The target is the bacterial CdiA-CT RNase A domain-containing protein.

Target sequence: MRSRSATYPDHETAQWATQQVVNANEQVIHRWLAQSTRSRLTIEASWPTRSEPVGRVLLQAMMLAGRGSVDVRAARVILRREPTRPHGFTVHATFPVYL

Starting nanobody, numbered sequentially rather than by an antibody scheme: QVQLQESGGGLVQPGSSLRLSCAASGFLSRDDYLHWVRQAPGKGPEWVSIISYDGSSKNYATSVKGRFSISRDNPSKTLYLQMNSLRPEDSAVYYCAREHISYSGSKPSVTTKYYRGQGTQVTVSS

Predicted complex (target, then binder):
């Protein structure tokens, strides 16, 4: 049994979802960079009306009852402060989530 | 140490409604997913429903869609299952289950802790 909790279907979807999460949180990111000393920021977005899921999440209770992963339409991104980058941060992690 | 305690089961007639409750102890976070699972005698477990932390996402097994409704109250750490239009095939021990998913910082790998209560019996019989 796989231990992964979340997977994007391909790199294109991962890139799209990651960009959309960042775009949806521009003001939160700006405030974090300007007003906080925290090294990481967690941001999220969801697209409940999107026709295609953005990824799958493995939920153990469903798996133990004979079901597999579940389609999701939300993603989480963790940014890391990176002063040497033009934008002041880099993407530390990105993954689909059940929201 | 997370403990889950189900209540609200009973013997009812077909077409009746019941509301199950599940009291959770311990800390719940955004990465805690609450499920209902049921098991009839001599059968494997059947997943029933899931709800996200803030309640914005809910999913149901096909066998209960339109009849059952999941909800949660985070201040009281209580999960609910409203069961309407009950049928004899809904008879089972109903368990709530908590699934805590740990997302490591640089990789979204699953380290899950899975907890289930002792169950509450629902019997639908004429």

All structures and binding outcomes here were predicted by computer, not measured.

## Step 1: E99P

The binder's Glu99, in CDR3, lay against target Leu59 and Gln60 and hydrogen-bonded to the backbone of Gln60 and Ala61. E99P appeared detrimental to predicted binding, so the starting sequence remained the working design. The variant could not be placed reliably. The glutamate probably caps exposed amides at the start of a target helix, which proline cannot do.

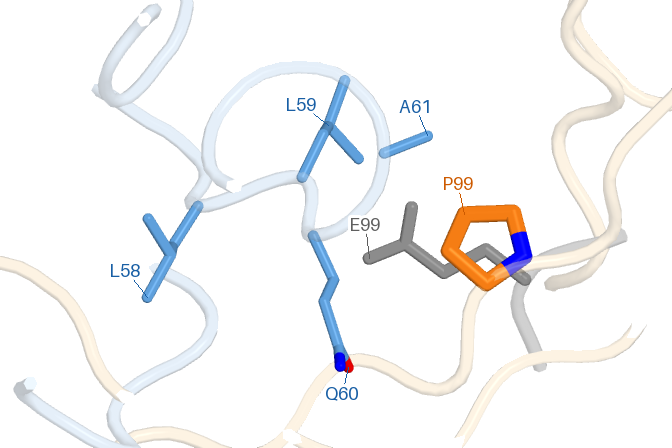
E99P laid onto the earlier pose, with the old side chain gray, the new one orange, and target Leu59, Gln60 and Ala61 blue. Each close-up shows one of several predicted models, with close polar atoms joined by dashes; the text counts only contacts that most of the models share.

## Step 2: Y103F

Further along CDR3, Tyr103 rested on target Phe95. In the model, Y103F disfavored binding, and it was dropped. No dependable pose emerged, and since phenylalanine keeps the ring, the Phe95 contact does not explain the loss.

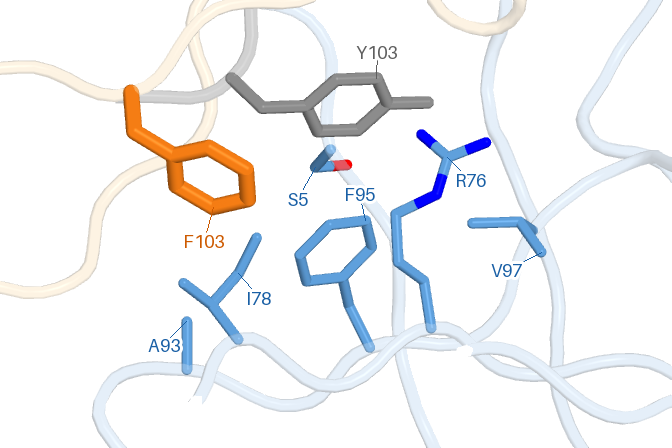
Y103F beside target Arg76, Ile78 and Phe95.

## Step 3: E99L

Leucine replaced the binder's Glu99, the hydrogen-bond partner of target Gln60 and Ala61. The variant was predicted to show weaker binding than the working design. Its placement was uncertain, but a hydrocarbon side chain would presumably leave those backbone amides unsatisfied.

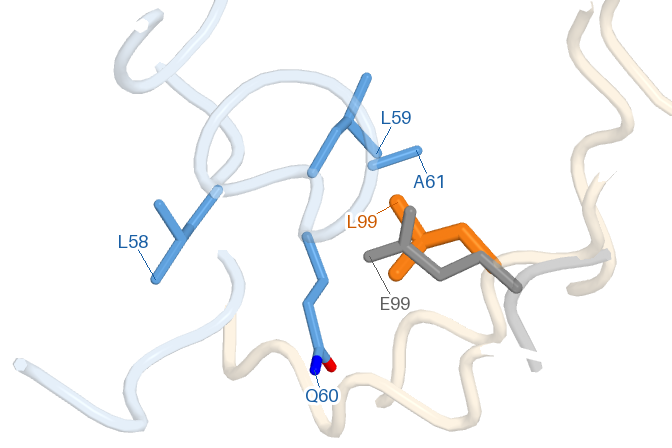
E99L laid onto the earlier pose, near target Leu59, Gln60 and Ala61.

## Step 4: Y33L

In CDR1, Tyr33 leaned on target Tyr98. Following Y33L, the binder was expected to bind far more tightly, and this became the working design. Leu33 touched both Tyr98 and Leu59 of the target. A smaller aliphatic side chain may fit between them better than a ring, letting the surrounding interface settle.

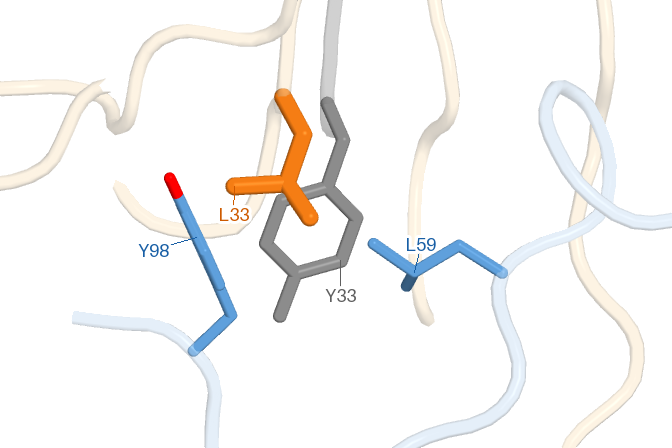
Y33L with target Leu59 and Tyr98.

## Step 5: P108S

Pro108 in CDR3 sat against target Phe95. P108S left computed affinity about unchanged and was not kept. The serine only grazed target Ser3, suggesting that the proline's packing had contributed little.

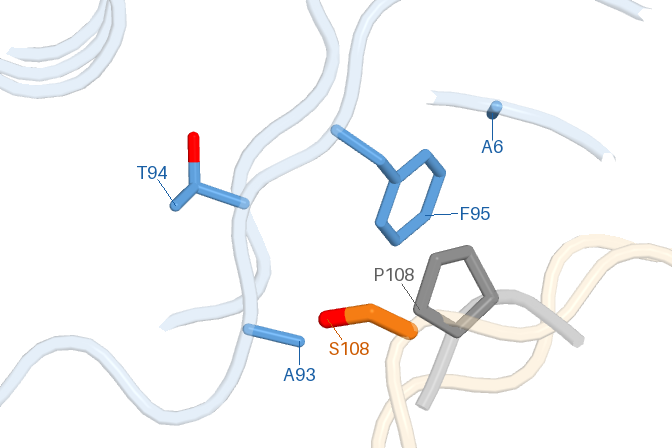
P108S near target Ala6, Ala93 and Phe95.

## Step 6: H35W, I101F and V110T

His35 in CDR1 contacted target Leu59 and Ala61, while Ile101 and Val110 in CDR3 just brushed target Leu59 and Ser5, respectively. With H35W, I101F and V110T, the binder was expected to bind far less tightly, and all three were discarded. The model found no convincing pose. Tryptophan may have crowded the target helix, but no single mutation can be blamed.

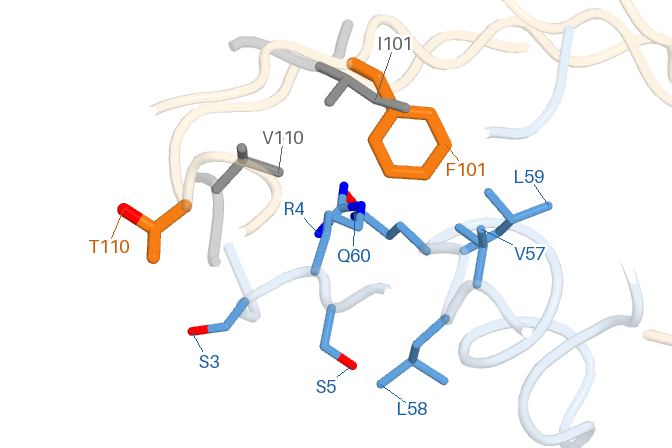
V110T and I101F with target Ser3 to Ser5 and Val57 to Gln60.

## Step 7: S57L

Ser57 in CDR2 touched target Tyr98 and hydrogen-bonded to the backbone of target Leu99. S57L appeared harmful to modelled binding, so serine stayed. Leucine lay against both residues but could not make that bond, a likely reason for the decline. The backbone of binder Lys58 also lost its bond to target Tyr98. New contacts from binder Val110 and Thr111 to target Arg4 and Arg2 evidently did not compensate.

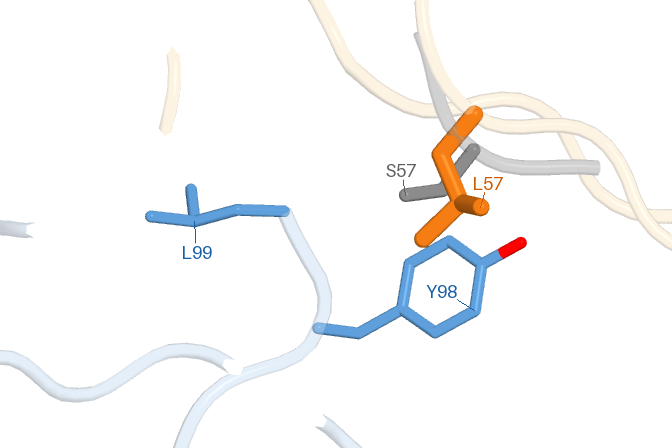
S57L beside target Tyr98 and Leu99.

## Step 8: S57N

Asparagine next replaced the same binder serine, next to target Tyr98 and bonded to Leu99. S57N had an essentially neutral influence on predicted binding and was not adopted. Asn57 contacted both residues and kept the bond to the Leu99 backbone, while binder Pro108 gained contact with target Ala93. Binder Lys58 again lost its bond, so the one to Leu99 seems the better explanation for the difference from leucine.

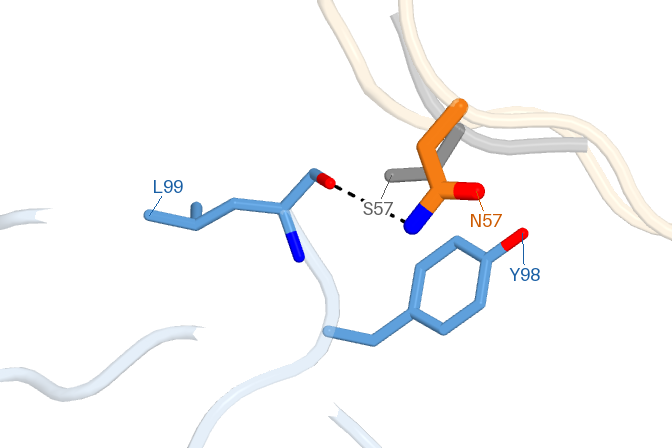
S57N beside target Tyr98 and Leu99.

## Step 9: E99M

The binder's Glu99 still held the backbone of target Gln60 and Ala61. The E99M variant was predicted to show much weaker binding than the working design. It had no trustworthy pose. Methionine has similar reach and flexibility, which points to the missing carboxylate as the cause.

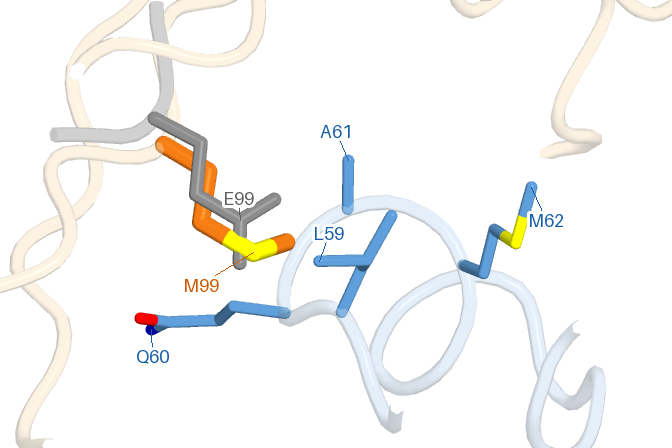
E99M laid onto the earlier pose, with target Leu59 to Met62.

## Step 10: S56R, Y103L and P108R

Ser56 in CDR2 made only glancing contact with target Leu99. In CDR3, Tyr103 by now hydrogen-bonded to target Arg76 and lay against it, Ile78 and Phe95, while Pro108 also met Phe95. Following S56R, Y103L and P108R, the binder was expected to bind more tightly, and all three entered the working design.

Arg56 hydrogen-bonded to target Ser46, Leu103 settled on target Ile78 and Ala93, and Arg108 found no lasting partner. Binder Trp47 gained contact with target Ala61, and binder Val110 touched target Ala6 and made a backbone hydrogen bond to Ser5. Either the new polar contacts or a repacked CDR3 could account for the gain.

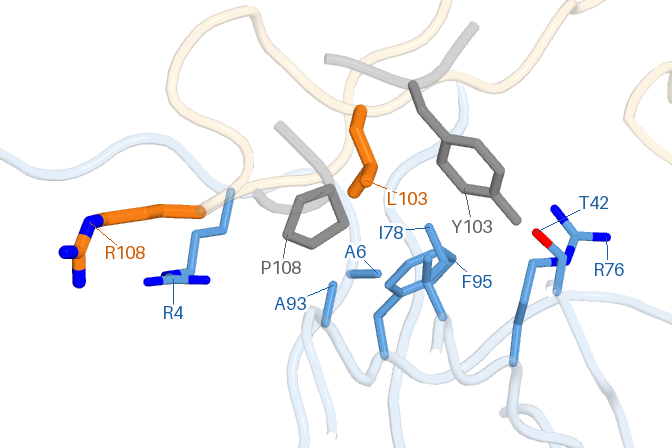
Y103L and P108R among target Arg76, Ile78, Ala93 and Phe95.

## Step 11: E99H

Histidine took the place of binder Glu99, which remained bonded to the backbone of target Gln60 and Ala61. E99H sharply lowered computed affinity and was rejected. The binding geometry was left unresolved. Histidine can hydrogen-bond, but it probably lacks the charge and shape that this helix end prefers.

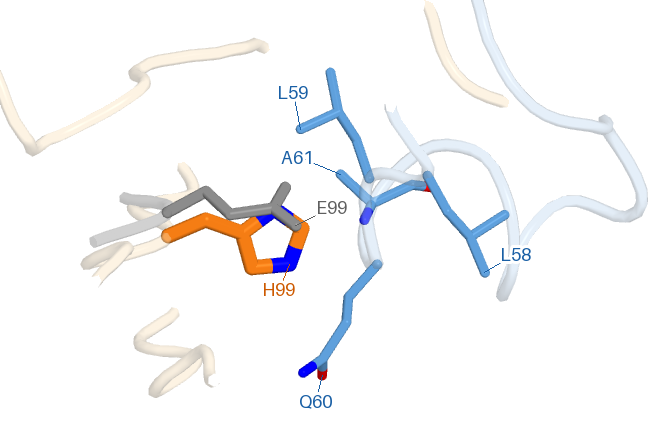
E99H laid onto the earlier pose, near target Leu59, Gln60 and Ala61.

## Step 12: R30E

Arg30 in CDR1 touched target Thr42 and formed a salt bridge with Glu44, although it also sat near the target's like-charged Arg76. With R30E, the binder was expected to bind far less tightly, so arginine stayed. Glu30 kept the Thr42 contact but paired with target Arg38. In CDR3, Lys107 gained contacts with target Ala93 and Thr94, and Ser109 with target Thr7, while Val110 lost its backbone bond to target Ser5. Giving up the Glu44 bridge likely cost more than the new pairing returned.

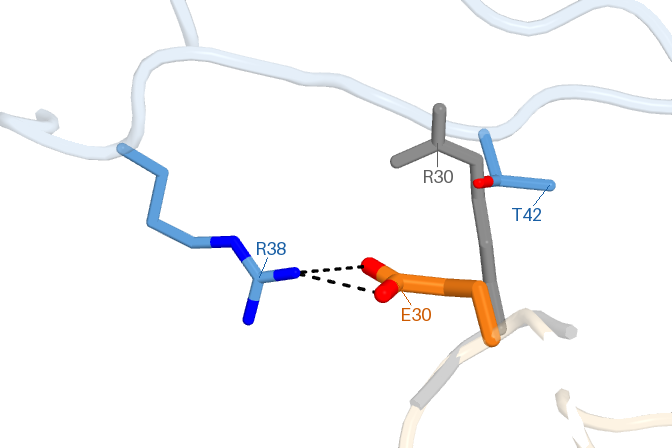
R30E with target Arg38 and Thr42, the old binder laid onto the new pose.

## Step 13: L33F, I50T and L103I

The binder's Leu33 contacted target Leu59 and Tyr98, its Ile50 in CDR2 met Met62 and Tyr98, and its Leu103 met Ile78 and Ala93. Together, L33F, I50T and L103I appeared severely detrimental to predicted binding and were dropped. No reliable complex formed in the model. Added bulk, added polarity or shifted branching could each have disturbed hydrophobic packing, and their effects cannot be separated.

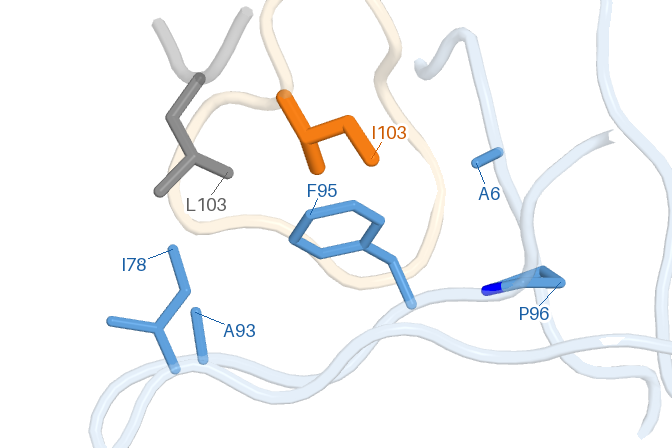
L103I laid onto the earlier pose, beside target Ile78, Ala93 and Phe95.

## Step 14: L33Y, K107Y and R108G

Binder Leu33 lay against target Leu59 and Tyr98. In CDR3, Lys107 rested on target His92 and Arg108 had no stable contact. The combination of L33Y, K107Y and R108G disfavored modelled binding and was not kept.

Tyr33 retained both neighbors and added a hydrogen bond to the Tyr98 backbone. Tyr107 only skimmed target His92, as Gly108 did His92 and Ala93. Binder Arg30 gained a backbone bond to target Arg76, while binder Val110 lost its packing against Ser5. The result agrees with the earlier preference for leucine at 33, though the CDR3 mutations may have contributed.

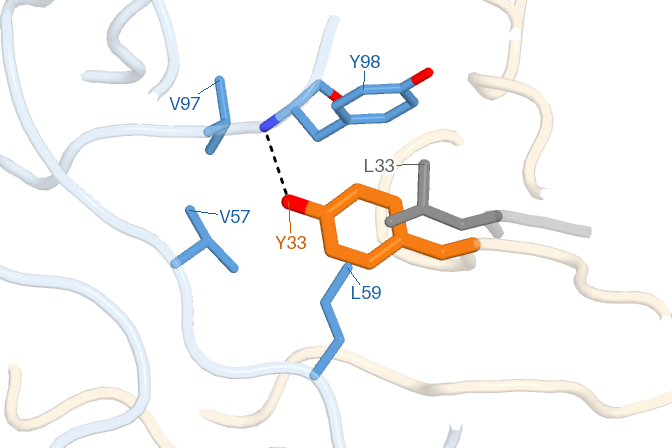
L33Y with target Leu59 and Tyr98.

## Step 15: D31W

Asp31 in CDR1 formed a salt bridge with target Arg76. The D31W variant was predicted to show stronger binding and became the working design. Trp31 spread across target Arg76, Ile78 and Phe95, and the backbone of binder Arg30 gained a hydrogen bond to Arg76. Covering this largely nonpolar strand surface with an indole was probably worth more than the charge pair.

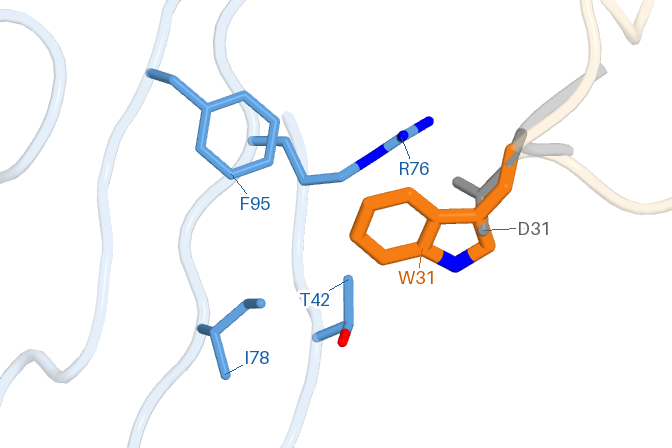
D31W with target Arg76, Ile78 and Phe95.

## Step 16: T112S

Thr112 in CDR3 hydrogen-bonded to target Gln60 through both backbone and side chain. Following T112S, the binder was expected to bind about as tightly as before, and threonine was retained. Serine made the same bonds, so the methyl group seems dispensable.

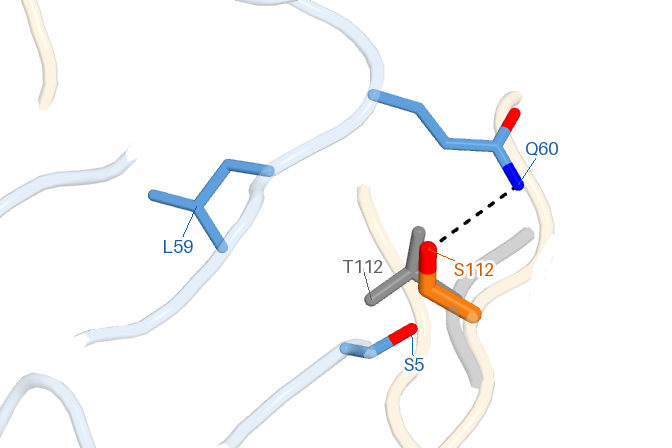
T112S near target Ser5, Leu59 and Gln60.

## Step 17: S57W

Binder Ser57 still touched target Tyr98 and bonded to the Leu99 backbone. S57W greatly lowered predicted affinity and was discarded. The variant could not be positioned with confidence. An indole is probably too bulky here and unable to reproduce the serine's short hydrogen-bonding reach.

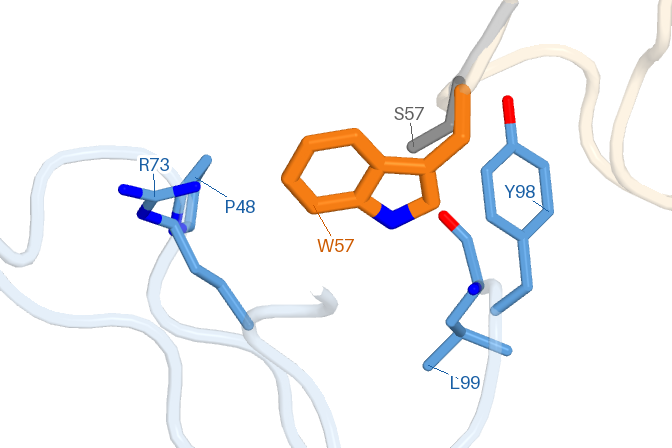
S57W laid onto the earlier pose, with target Pro48, Arg73, Tyr98 and Leu99.

## Step 18: S57V, E99Y and V110Y

All three binder positions engaged the target backbone: Ser57 at Leu99, Glu99 at Gln60 and Ala61, and Val110, through its own backbone, at Ser5. Val110 also nestled against target Ser5, Ala6 and Phe95. With S57V, E99Y and V110Y, the binder was expected to bind far less tightly, and the working design stood. No credible pose was found. Losing Glu99 may have been enough, judging from its single mutations, but the other two could have added to the damage.

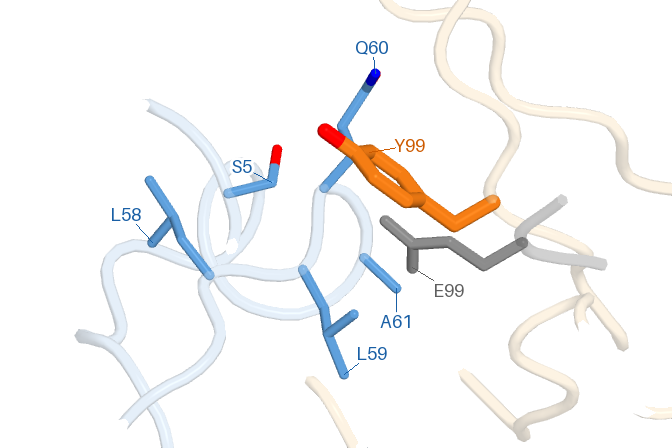
E99Y laid onto the earlier pose, near target Leu59, Gln60 and Ala61.

## Step 19: R108S

Arg108 in CDR3 had no persistent partner on the target. R108S appeared inconsequential for predicted binding, so arginine remained. Ser108 hydrogen-bonded to the backbone of target His92 and touched Ala93, but these contacts apparently brought little net benefit.

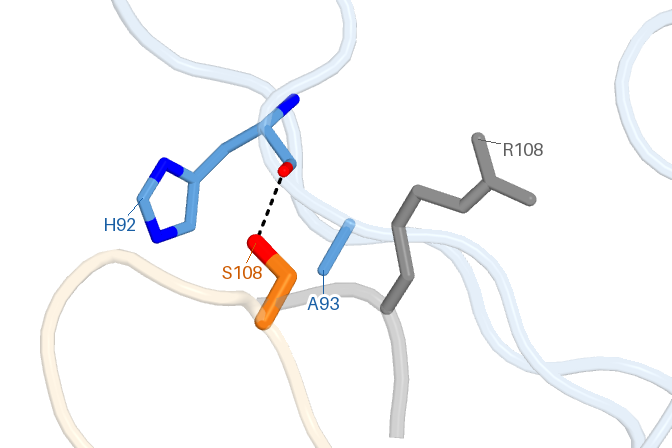
R108S beside target His92 and Ala93.

## The resulting design

The best design came from step 15 and carried D31W, Y33L, S56R, Y103L and P108R. It was predicted to bind far better than the start, with a confidently modelled interface.

Final sequence: QVQLQESGGGLVQPGSSLRLSCAASGFLSRWDLLHWVRQAPGKGPEWVSIISYDGRSKNYATSVKGRFSISRDNPSKTLYLQMNSLRPEDSAVYYCAREHISLSGSKRSVTTKYYRGQGTQVTVSS

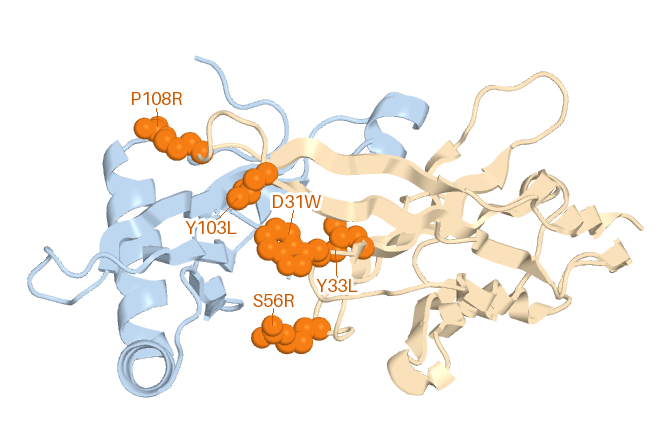
The whole final complex, with the target pale blue, the binder pale orange and the side chains that differ from the start as orange spheres.

## What this target wants

The predictions favor glutamate at binder position 99, facing the backbone of target Gln60 and Ala61, with the binder's His35, Trp47 and Tyr114 around the same helix. They favor arginine at 30, paired with target Glu44, and a small hydrogen-bonding residue, serine or asparagine, at 57 beside target Leu99.

The gains traceable to single mutations both involved nonpolar packing: leucine at 33 against target Leu59 and Tyr98, and tryptophan at 31 over target Arg76, Ile78 and Phe95. Binder Leu103 shared the latter patch and Arg56 ended up against target Leu99, but these two were favored only as part of a group. Binder Ile50 and Val110 also packed at the interface, though neither was tested alone. Either threonine or serine served at binder position 112, and 108 was tolerant.

The predictions argue against replacing the binder's carboxylate at 99, reversing the charge at 30, putting large hydrophobic residues at 57, or restoring tyrosine at 33. Phenylalanine at 103 was also disfavored in the starting design. On this target, hydrophobic side chains seem to help where they fit a nonpolar surface and to hurt where they displace a hydrogen bond to the backbone.